# Designing a minibinder against a Eubacteriales ATP-binding protein

The target is an ATP-binding protein from Eubacteriales: MLRIVYGAKGSGKTLKLIDEANSMVDKTAGSIVFITYVDRYNFDLNYNIRVINAGNFGVGTEEQLAGFVKGVMASNSDIDMLYIDGAHRITGKSVADMQYFYDEVAKASKNSAVEIVLSASTDELPSFLKGYENEKVN

The starting design is a 78-residue helical minibinder: QKNSDIEAEFLEYLKKNPDSPEAKMYLGFYLYLIQEFYEAIKENGGSEPSEETEKKLAKIIQRSLLEIFLEDFAEKLQ

This is the structural model for those sequences.
Amino acid sequence: MLRIVYGAKGSGKTLKLIDEANSMVDKTAGSIVFITYVDRYNFDLNYNIRVINAGNFGVGTEEQLAGFVKGVMASNSDIDMLYIDGAHRITGKSVADMQYFYDEVAKASKNSAVEIVLSASTDELPSFLKGYENEKVN
Amino acid sequence: QKNSDIEAEFLEYLKKNPDSPEAKMYLGFYLYLIQEFYEAIKENGGSEPSEETEKKLAKIIQRSLLEIFLEDFAEKLQ
């Protein structure tokens, strides 16, 4: 299942993902993975959450980031929740220009029991994301 | 037999098309696997991977090629 948390820069999307991830630690039997682009949130996340800074691996395109996410899922069969924050920071593209990435992550979500929660830094959700469960953060 | 033939075609396609979406996705997948391999070496306390670690990585690669890449690639060939 795929869910989009979206809103303008500075609207609190990252904090919302962090708060949800922390709340899920005692609610899931499997593991929680949080993919981010910087190290600054490591102290905000429960130590039982695996934090992966994709910015440290040399991925820089939508295609590479999609492959990276698929690698995380393939290597960790016990994931219940996968949070992905700041994908547009890694690719340098606007959310509206990243359809390839979101389509590939959605395919991975359909073939898996993992719930994937993505932040999207955009004031208006692109049409290709409107079909997924989504929430705007103001 | 047929999965082996598609795998060989996929790997040859990647060699010939390094800028393709498939090649970039495989690279991103591989970059993550390198980190798993490195962490497994550290846990083994050593300079060489254990037999168990090699089997784990081989299984991930084999399963991923079939389930993530080869099925989509086979559809594109048709």

The site centers on a target helix running through E63 to S75, where G67 and G71, having no side chains, let a partner come close. On one side lie the target's R50, I52 and a loop containing N56 and F57; on the other are its K70, Y100 and E104. The binder covers this surface mainly with helix 2, supported by helix 3.

All structures and binding outcomes here come from computational prediction, not measurement. Each trial is made from, and compared with, the working design, meaning the best so far.

## Trial 1: M25Q, L27Y, L31R

What happens when three hydrophobic residues on binder helix 2 become more polar?

Result: The variant ranks far worse. Binder M25 originally rests against target A66, G67, K70, Y100 and E104, while L27 grazes target Q64 and L31 the F57 loop. The variant cannot be placed reliably, so its contacts cannot explain the loss.

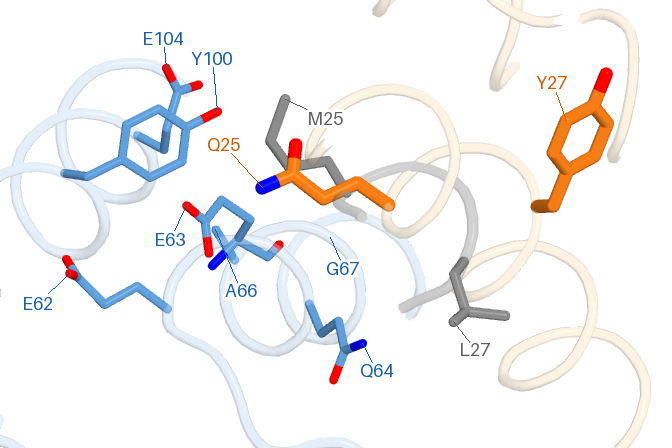
M25Q and L27Y, overlaid on the earlier pose near target Q64, Y100 and E104, with old side chains gray, new ones orange and target residues blue. Throughout, dashed lines are the polar contacts of just the one model drawn; the text follows the consensus of the predictions, so the two can differ.

## Trial 2: K24I, I60T, S64E

Does it help to remove a charge from helix 2 and make helix 3 more polar?

Result: Predicted affinity decreases sharply, and the binding position becomes uncertain. In the working design, K24 lies against target E63, I60 covers target A74 and S75, and S64 just reaches A74. Losing a positive charge beside a glutamate may hurt, as may reducing the nonpolar cover on A74.

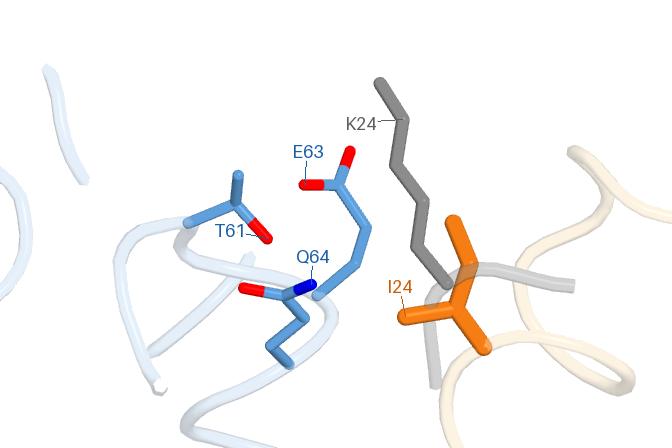
K24I beside target T61, E63 and Q64.

## Trial 3: Y32R, L33I, E36K

Can helix 2 take on more positive charge here?

Result: The substitutions are computed to be strongly unfavorable. Binder Y32 contacts target I52, F68, G71, V72 and S75 and hydrogen-bonds to R50 and N76. Binder E36 forms a salt bridge with target R50, and L33 skims target S75. No dependable arrangement emerges afterward, perhaps because R50 repels the new arginine and lysine.

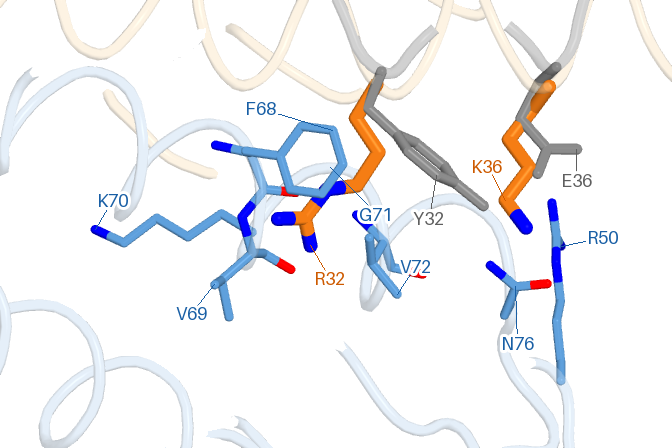
Y32R and E36K, superimposed on the earlier pose near target R50, F68 and N76.

## Trial 4: P21A, L31A, D72E

How does the binder fare with two new alanines and a longer acidic side chain?

Result: It ranks far worse. Binder P21 originally sits against target Y100, whereas L31 and D72 only brush the target. Proline can both pack against an aromatic ring and stiffen the start of a helix, so its loss is a plausible cause, but the new complex is too uncertain to tell.

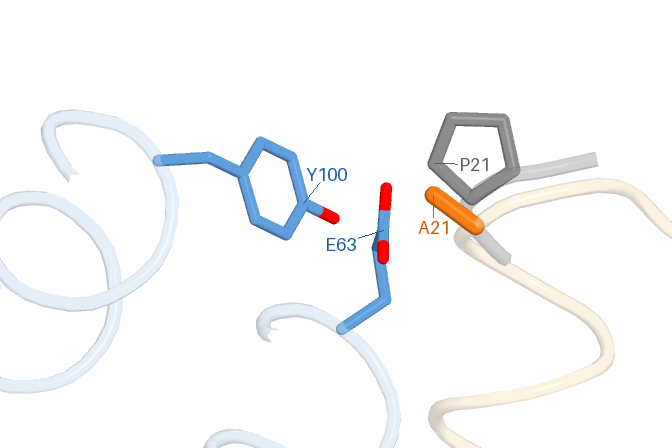
P21A, laid over the earlier pose with target E63 and Y100.

## Trial 5: Y32L, Q35A, E36D

What do smaller side chains do at these helix 2 positions?

Result: They are predicted to impair binding severely, with no clear docking position. Leucine lacks the ring and hydroxyl of binder Y32, and alanine offers less surface than Q35 did to target F57. Aspartate keeps the charge of binder E36 but may fall short of target R50.

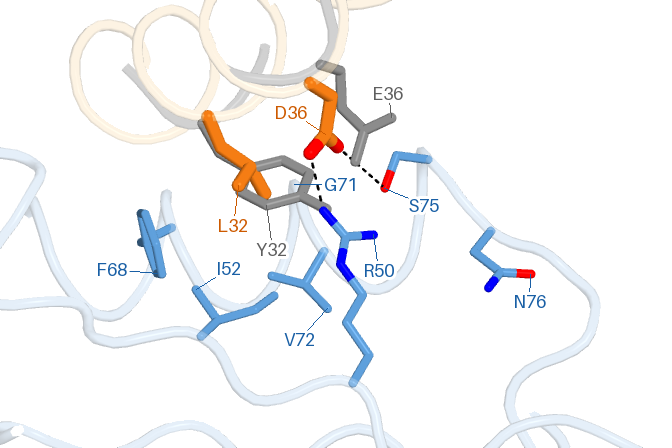
Y32L and E36D with target R50, I52, F68 and N76.

## Trial 6: L27Y, L31R, Q35K

What if L27Y and L31R are paired with a lysine at position 35?

Result: Predicted affinity increases, and this becomes the working design. Binder Y27 settles against target Q64, which leucine hardly reached. R31 replaces a glancing contact with a hydrogen bond to the backbone of target F57. K35 keeps the contact with F57 and adds a hydrogen bond to the backbone of target N56. Binder L33 also gains contact with target G71.

Long hydrogen-bond donors plausibly suit the loop's exposed carbonyls, although no single substitution can take the credit.

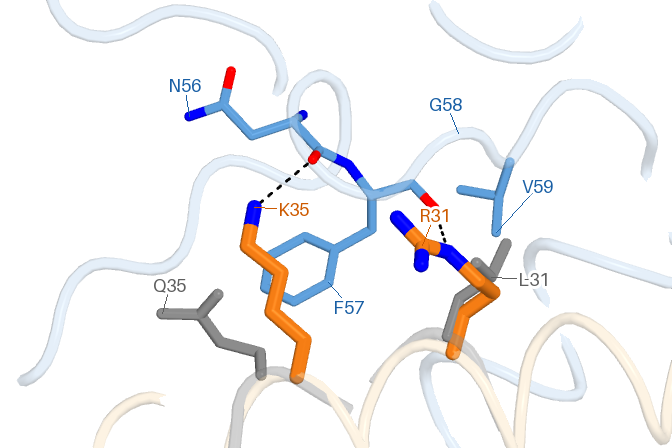
Q35K and L31R along target N56, F57, G58 and V59.

## Trial 7: Y32M, E36A, D72I

Can nonpolar side chains replace a tyrosine and two acids?

Result: The set is predicted to destabilize the complex greatly. Methionine cannot reproduce the hydrogen bonds from binder Y32 to target R50 and N76. The other substitutions remove the acids that pair with target R50 and K107. Any relief of repulsion between binder D72 and target E104 seems insufficient, though the variant has no trustworthy placement to inspect.

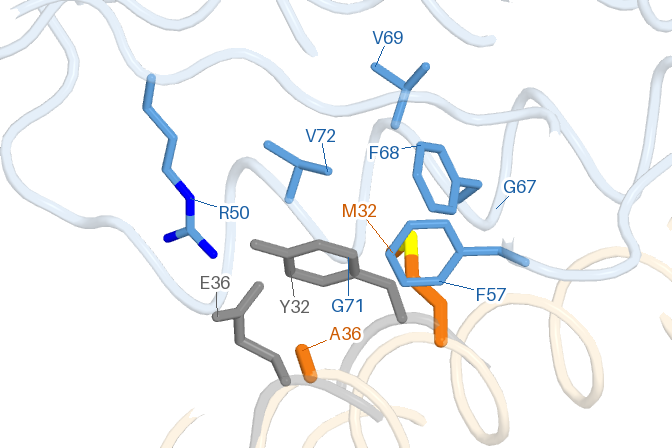
Y32M and E36A, overlaid on the earlier pose near target R50, F57 and F68.

## Trial 8: Y27R, F29V, D72S

What follows from exchanging two aromatic residues and an aspartate?

Result: Predicted affinity decreases steeply, leaving the binder's placement unresolved. Before the change, binder F29 lies across target G67, K70 and G71, Y27 meets target Q64, and D72 pairs with target K107. A flat ring suits a surface left open by glycines, and short, branched valine probably covers it poorly.

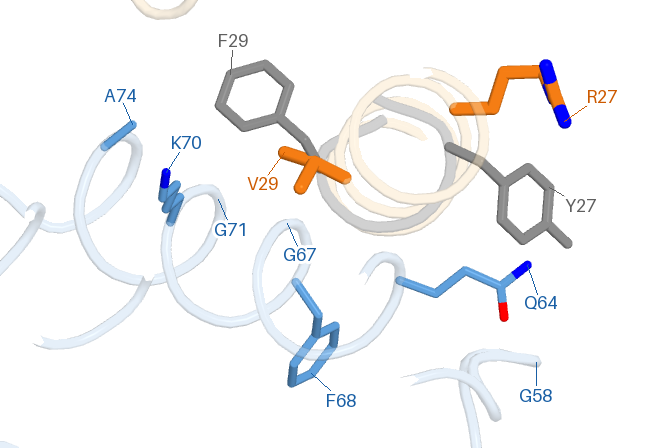
F29V and Y27R, set onto the earlier pose by target Q64, G67 and G71.

## Trial 9: K24Y, L33Y, L65V

How do two more tyrosines fare alongside a valine in helix 3?

Result: The combination ranks far worse, and no convincing complex is predicted. Binder K24 had met target E63, L33 had touched target G71 and S75, and L65 had no lasting target contact. Tyrosine might crowd position 33, but the lost lysine or valine's weaker helix preference could also matter.

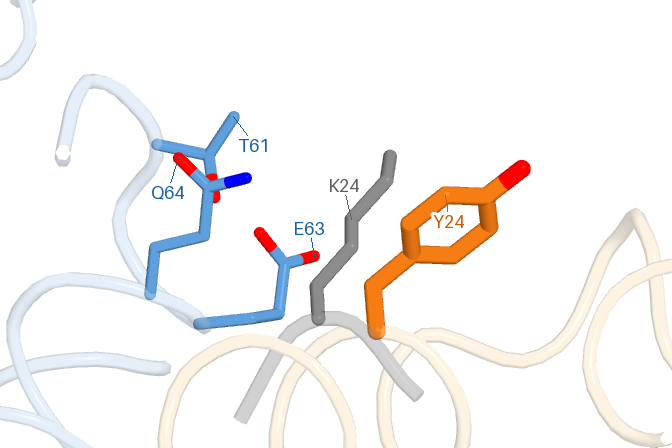
K24Y, superimposed on the earlier pose near target T61, E63 and Q64.

## Trial 10: K24T, R31Y, K35Q

Can neutral polar residues stand in for three basic ones?

Result: The exchange is computed to be highly unfavorable. It removes binder K24 from beside target E63 and replaces the side chains that hydrogen-bond to the backbone of target F57 and N56. The new geometry is uncertain, but charge and reach may matter beyond simply having a donor group.

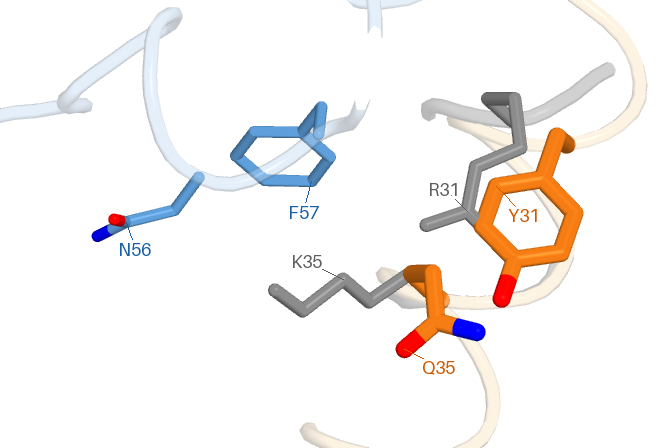
R31Y and K35Q, laid over the earlier pose at target N56 and F57.

## Trial 11: E7A, M25Q, L65A

What does M25Q do alongside alanines in helices 1 and 3?

Result: These substitutions are predicted to improve binding greatly, and all enter the working design. Where binder M25 only rested against target K70, Y100 and E104, Q25 hydrogen-bonds to each and also touches E63 and G67. Its amide both donates and accepts, which plausibly suits this polar cluster. Binder I68 gains contact with target A74 and F69 with target K70, while L33 leaves target G71.

Binder positions 7 and 65 make no persistent target contact before or after, but may act indirectly. M25Q was also in the much poorer variant of trial 1, so the accompanying residues appear to matter.

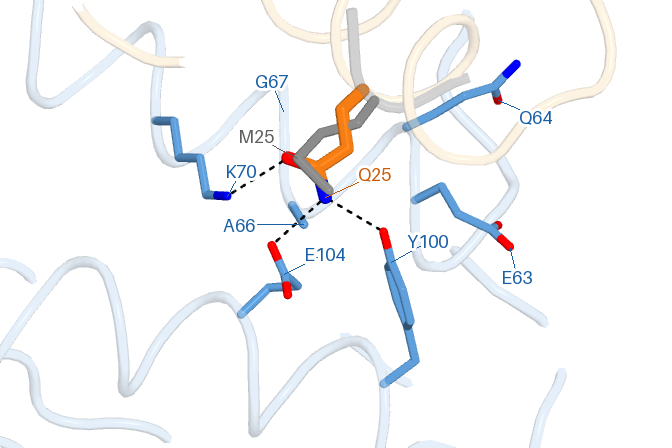
M25Q among target E63, G67, K70, Y100 and E104.

## Trial 12: L14I, Y38N, E67L

What comes of one substitution in each binder helix?

Result: The variant ranks far worse. None of these positions steadily touches the target in either form, yet binder F29 loses contact with target A74, and L33 with target S75. Direct contacts offer no explanation; altered packing within the binder is one possibility.

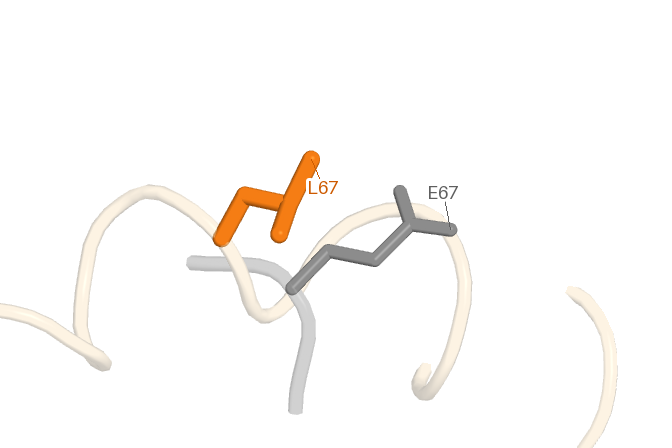
E67L on the binder, with no target residue near enough to draw.

## Trial 13: K24N, R31Y, L33N

Does helix 2 benefit from two asparagines and a tyrosine?

Result: A large decrease in affinity is predicted, without a reliable bound structure. In the working design, K24 lies along target E63 and Q64, R31 bonds to the backbone of target F57, and L33 meets target S75. Asparagine is short and a poor helix former, which may weaken both the contacts and the helix.

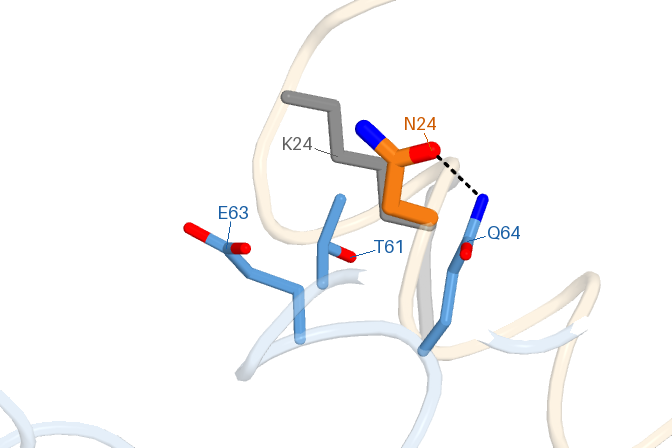
K24N near target T61, E63 and Q64.

## Trial 14: P21M, K24R, L33E

What if position 24 keeps its charge while positions 21 and 33 change character?

Result: This is predicted to impair binding heavily, and the new contacts cannot be assigned. Arginine could still complement target E63, but the binder gives up its proline against target Y100 and its leucine against target S75. Either loss, or arginine's bulkier tip, could be responsible.

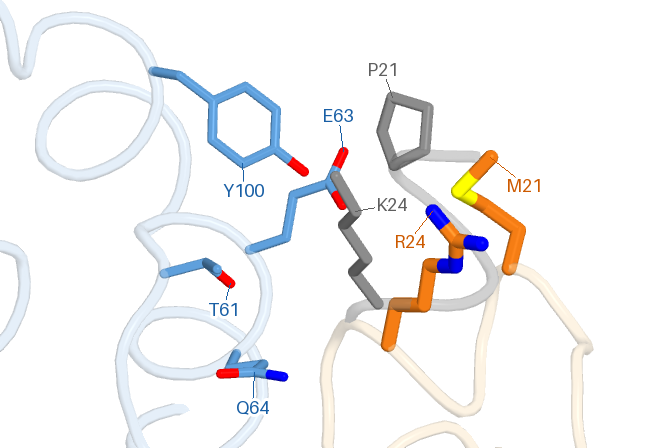
K24R and P21M with target E63, Q64 and Y100.

## Trial 15: K24R, F29L, Y32S

How does K24R fare when leucine and serine replace two rings?

Result: The design ranks far worse, with no well-defined fit. Binder F29 had spanned target G67, K70, G71 and A74. Binder Y32, by now without its earlier hydrogen bonds, had nestled against target I52, F57, F68, G71 and V72. Smaller residues probably leave this surface underfilled, though K24R may contribute.

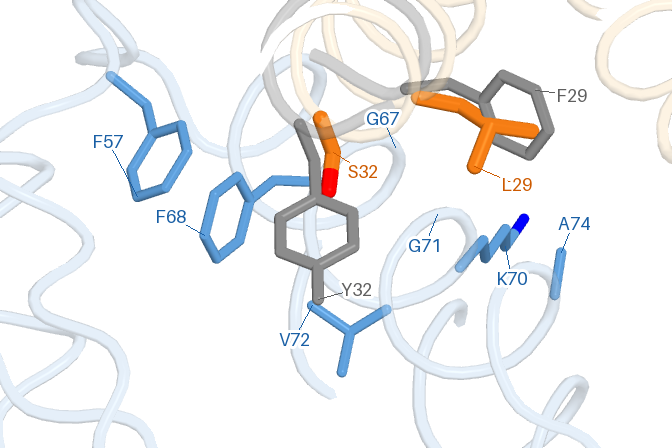
Y32S and F29L, overlaid on the earlier pose across target F57, G67, F68 and G71.

## Trial 16: F29Q, K35E, E36T

What happens when an amide replaces a ring and the negative charge moves from position 36 to 35?

Result: The substitutions are predicted to destabilize the complex markedly, leaving its geometry in doubt. Glutamine lacks the broad face that binder F29 lays over the target glycines. Glutamate cannot donate the hydrogen bond K35 makes to target N56, and threonine cannot form a salt bridge with target R50. Any of these could account for the drop.

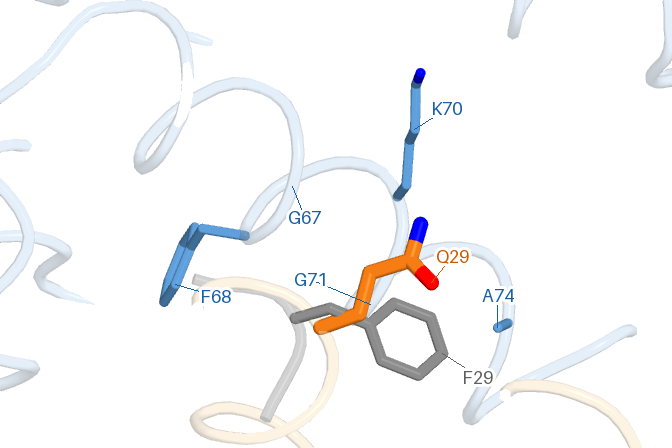
F29Q, set onto the earlier pose near target G67, K70, G71 and A74.

## The final design

The best design comes from trial 11 and ranks far better than the start, with a confidently predicted interface. It carries L27Y, L31R and Q35K from trial 6, plus E7A, M25Q and L65A.

Final sequence: QKNSDIAAEFLEYLKKNPDSPEAKQYYGFYRYLIKEFYEAIKENGGSEPSEETEKKLAKIIQRSALEIFLEDFAEKLQ

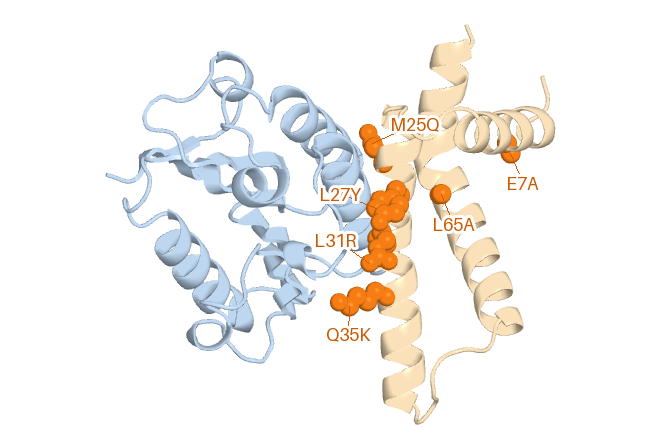
The whole final complex, with the target pale blue, the binder pale orange and side chains that differ from the start as orange spheres.

## What this target wants from a binder

Because substitutions came in groups, each positional preference is an inference. At the center, the predictions favor aromatic residues: binder F29 over target G67 and G71, and binder Y32 against the hydrophobic patch of target I52, F57, F68 and V72.

Around that core, they favor matched polar groups. In the final background, binder Q25 bonds to target K70, Y100 and E104. Long basic donors, R31 and K35, reach the backbone of target F57 and N56, while binder E36 pairs with target R50 and binder K24 lies by target E63. Packing completes the rim, with binder P21, Y27 and L33 on target Y100, Q64 and S75 respectively, and binder I68 and F69 on target K70.

The predictions disfavor combinations that replace the central rings, shorten, neutralize or reverse binder E36, remove the loop-binding donors, or replace binder P21, K24 or L33. Positions away from the interface also deserve care, since changing only those can greatly reduce predicted affinity.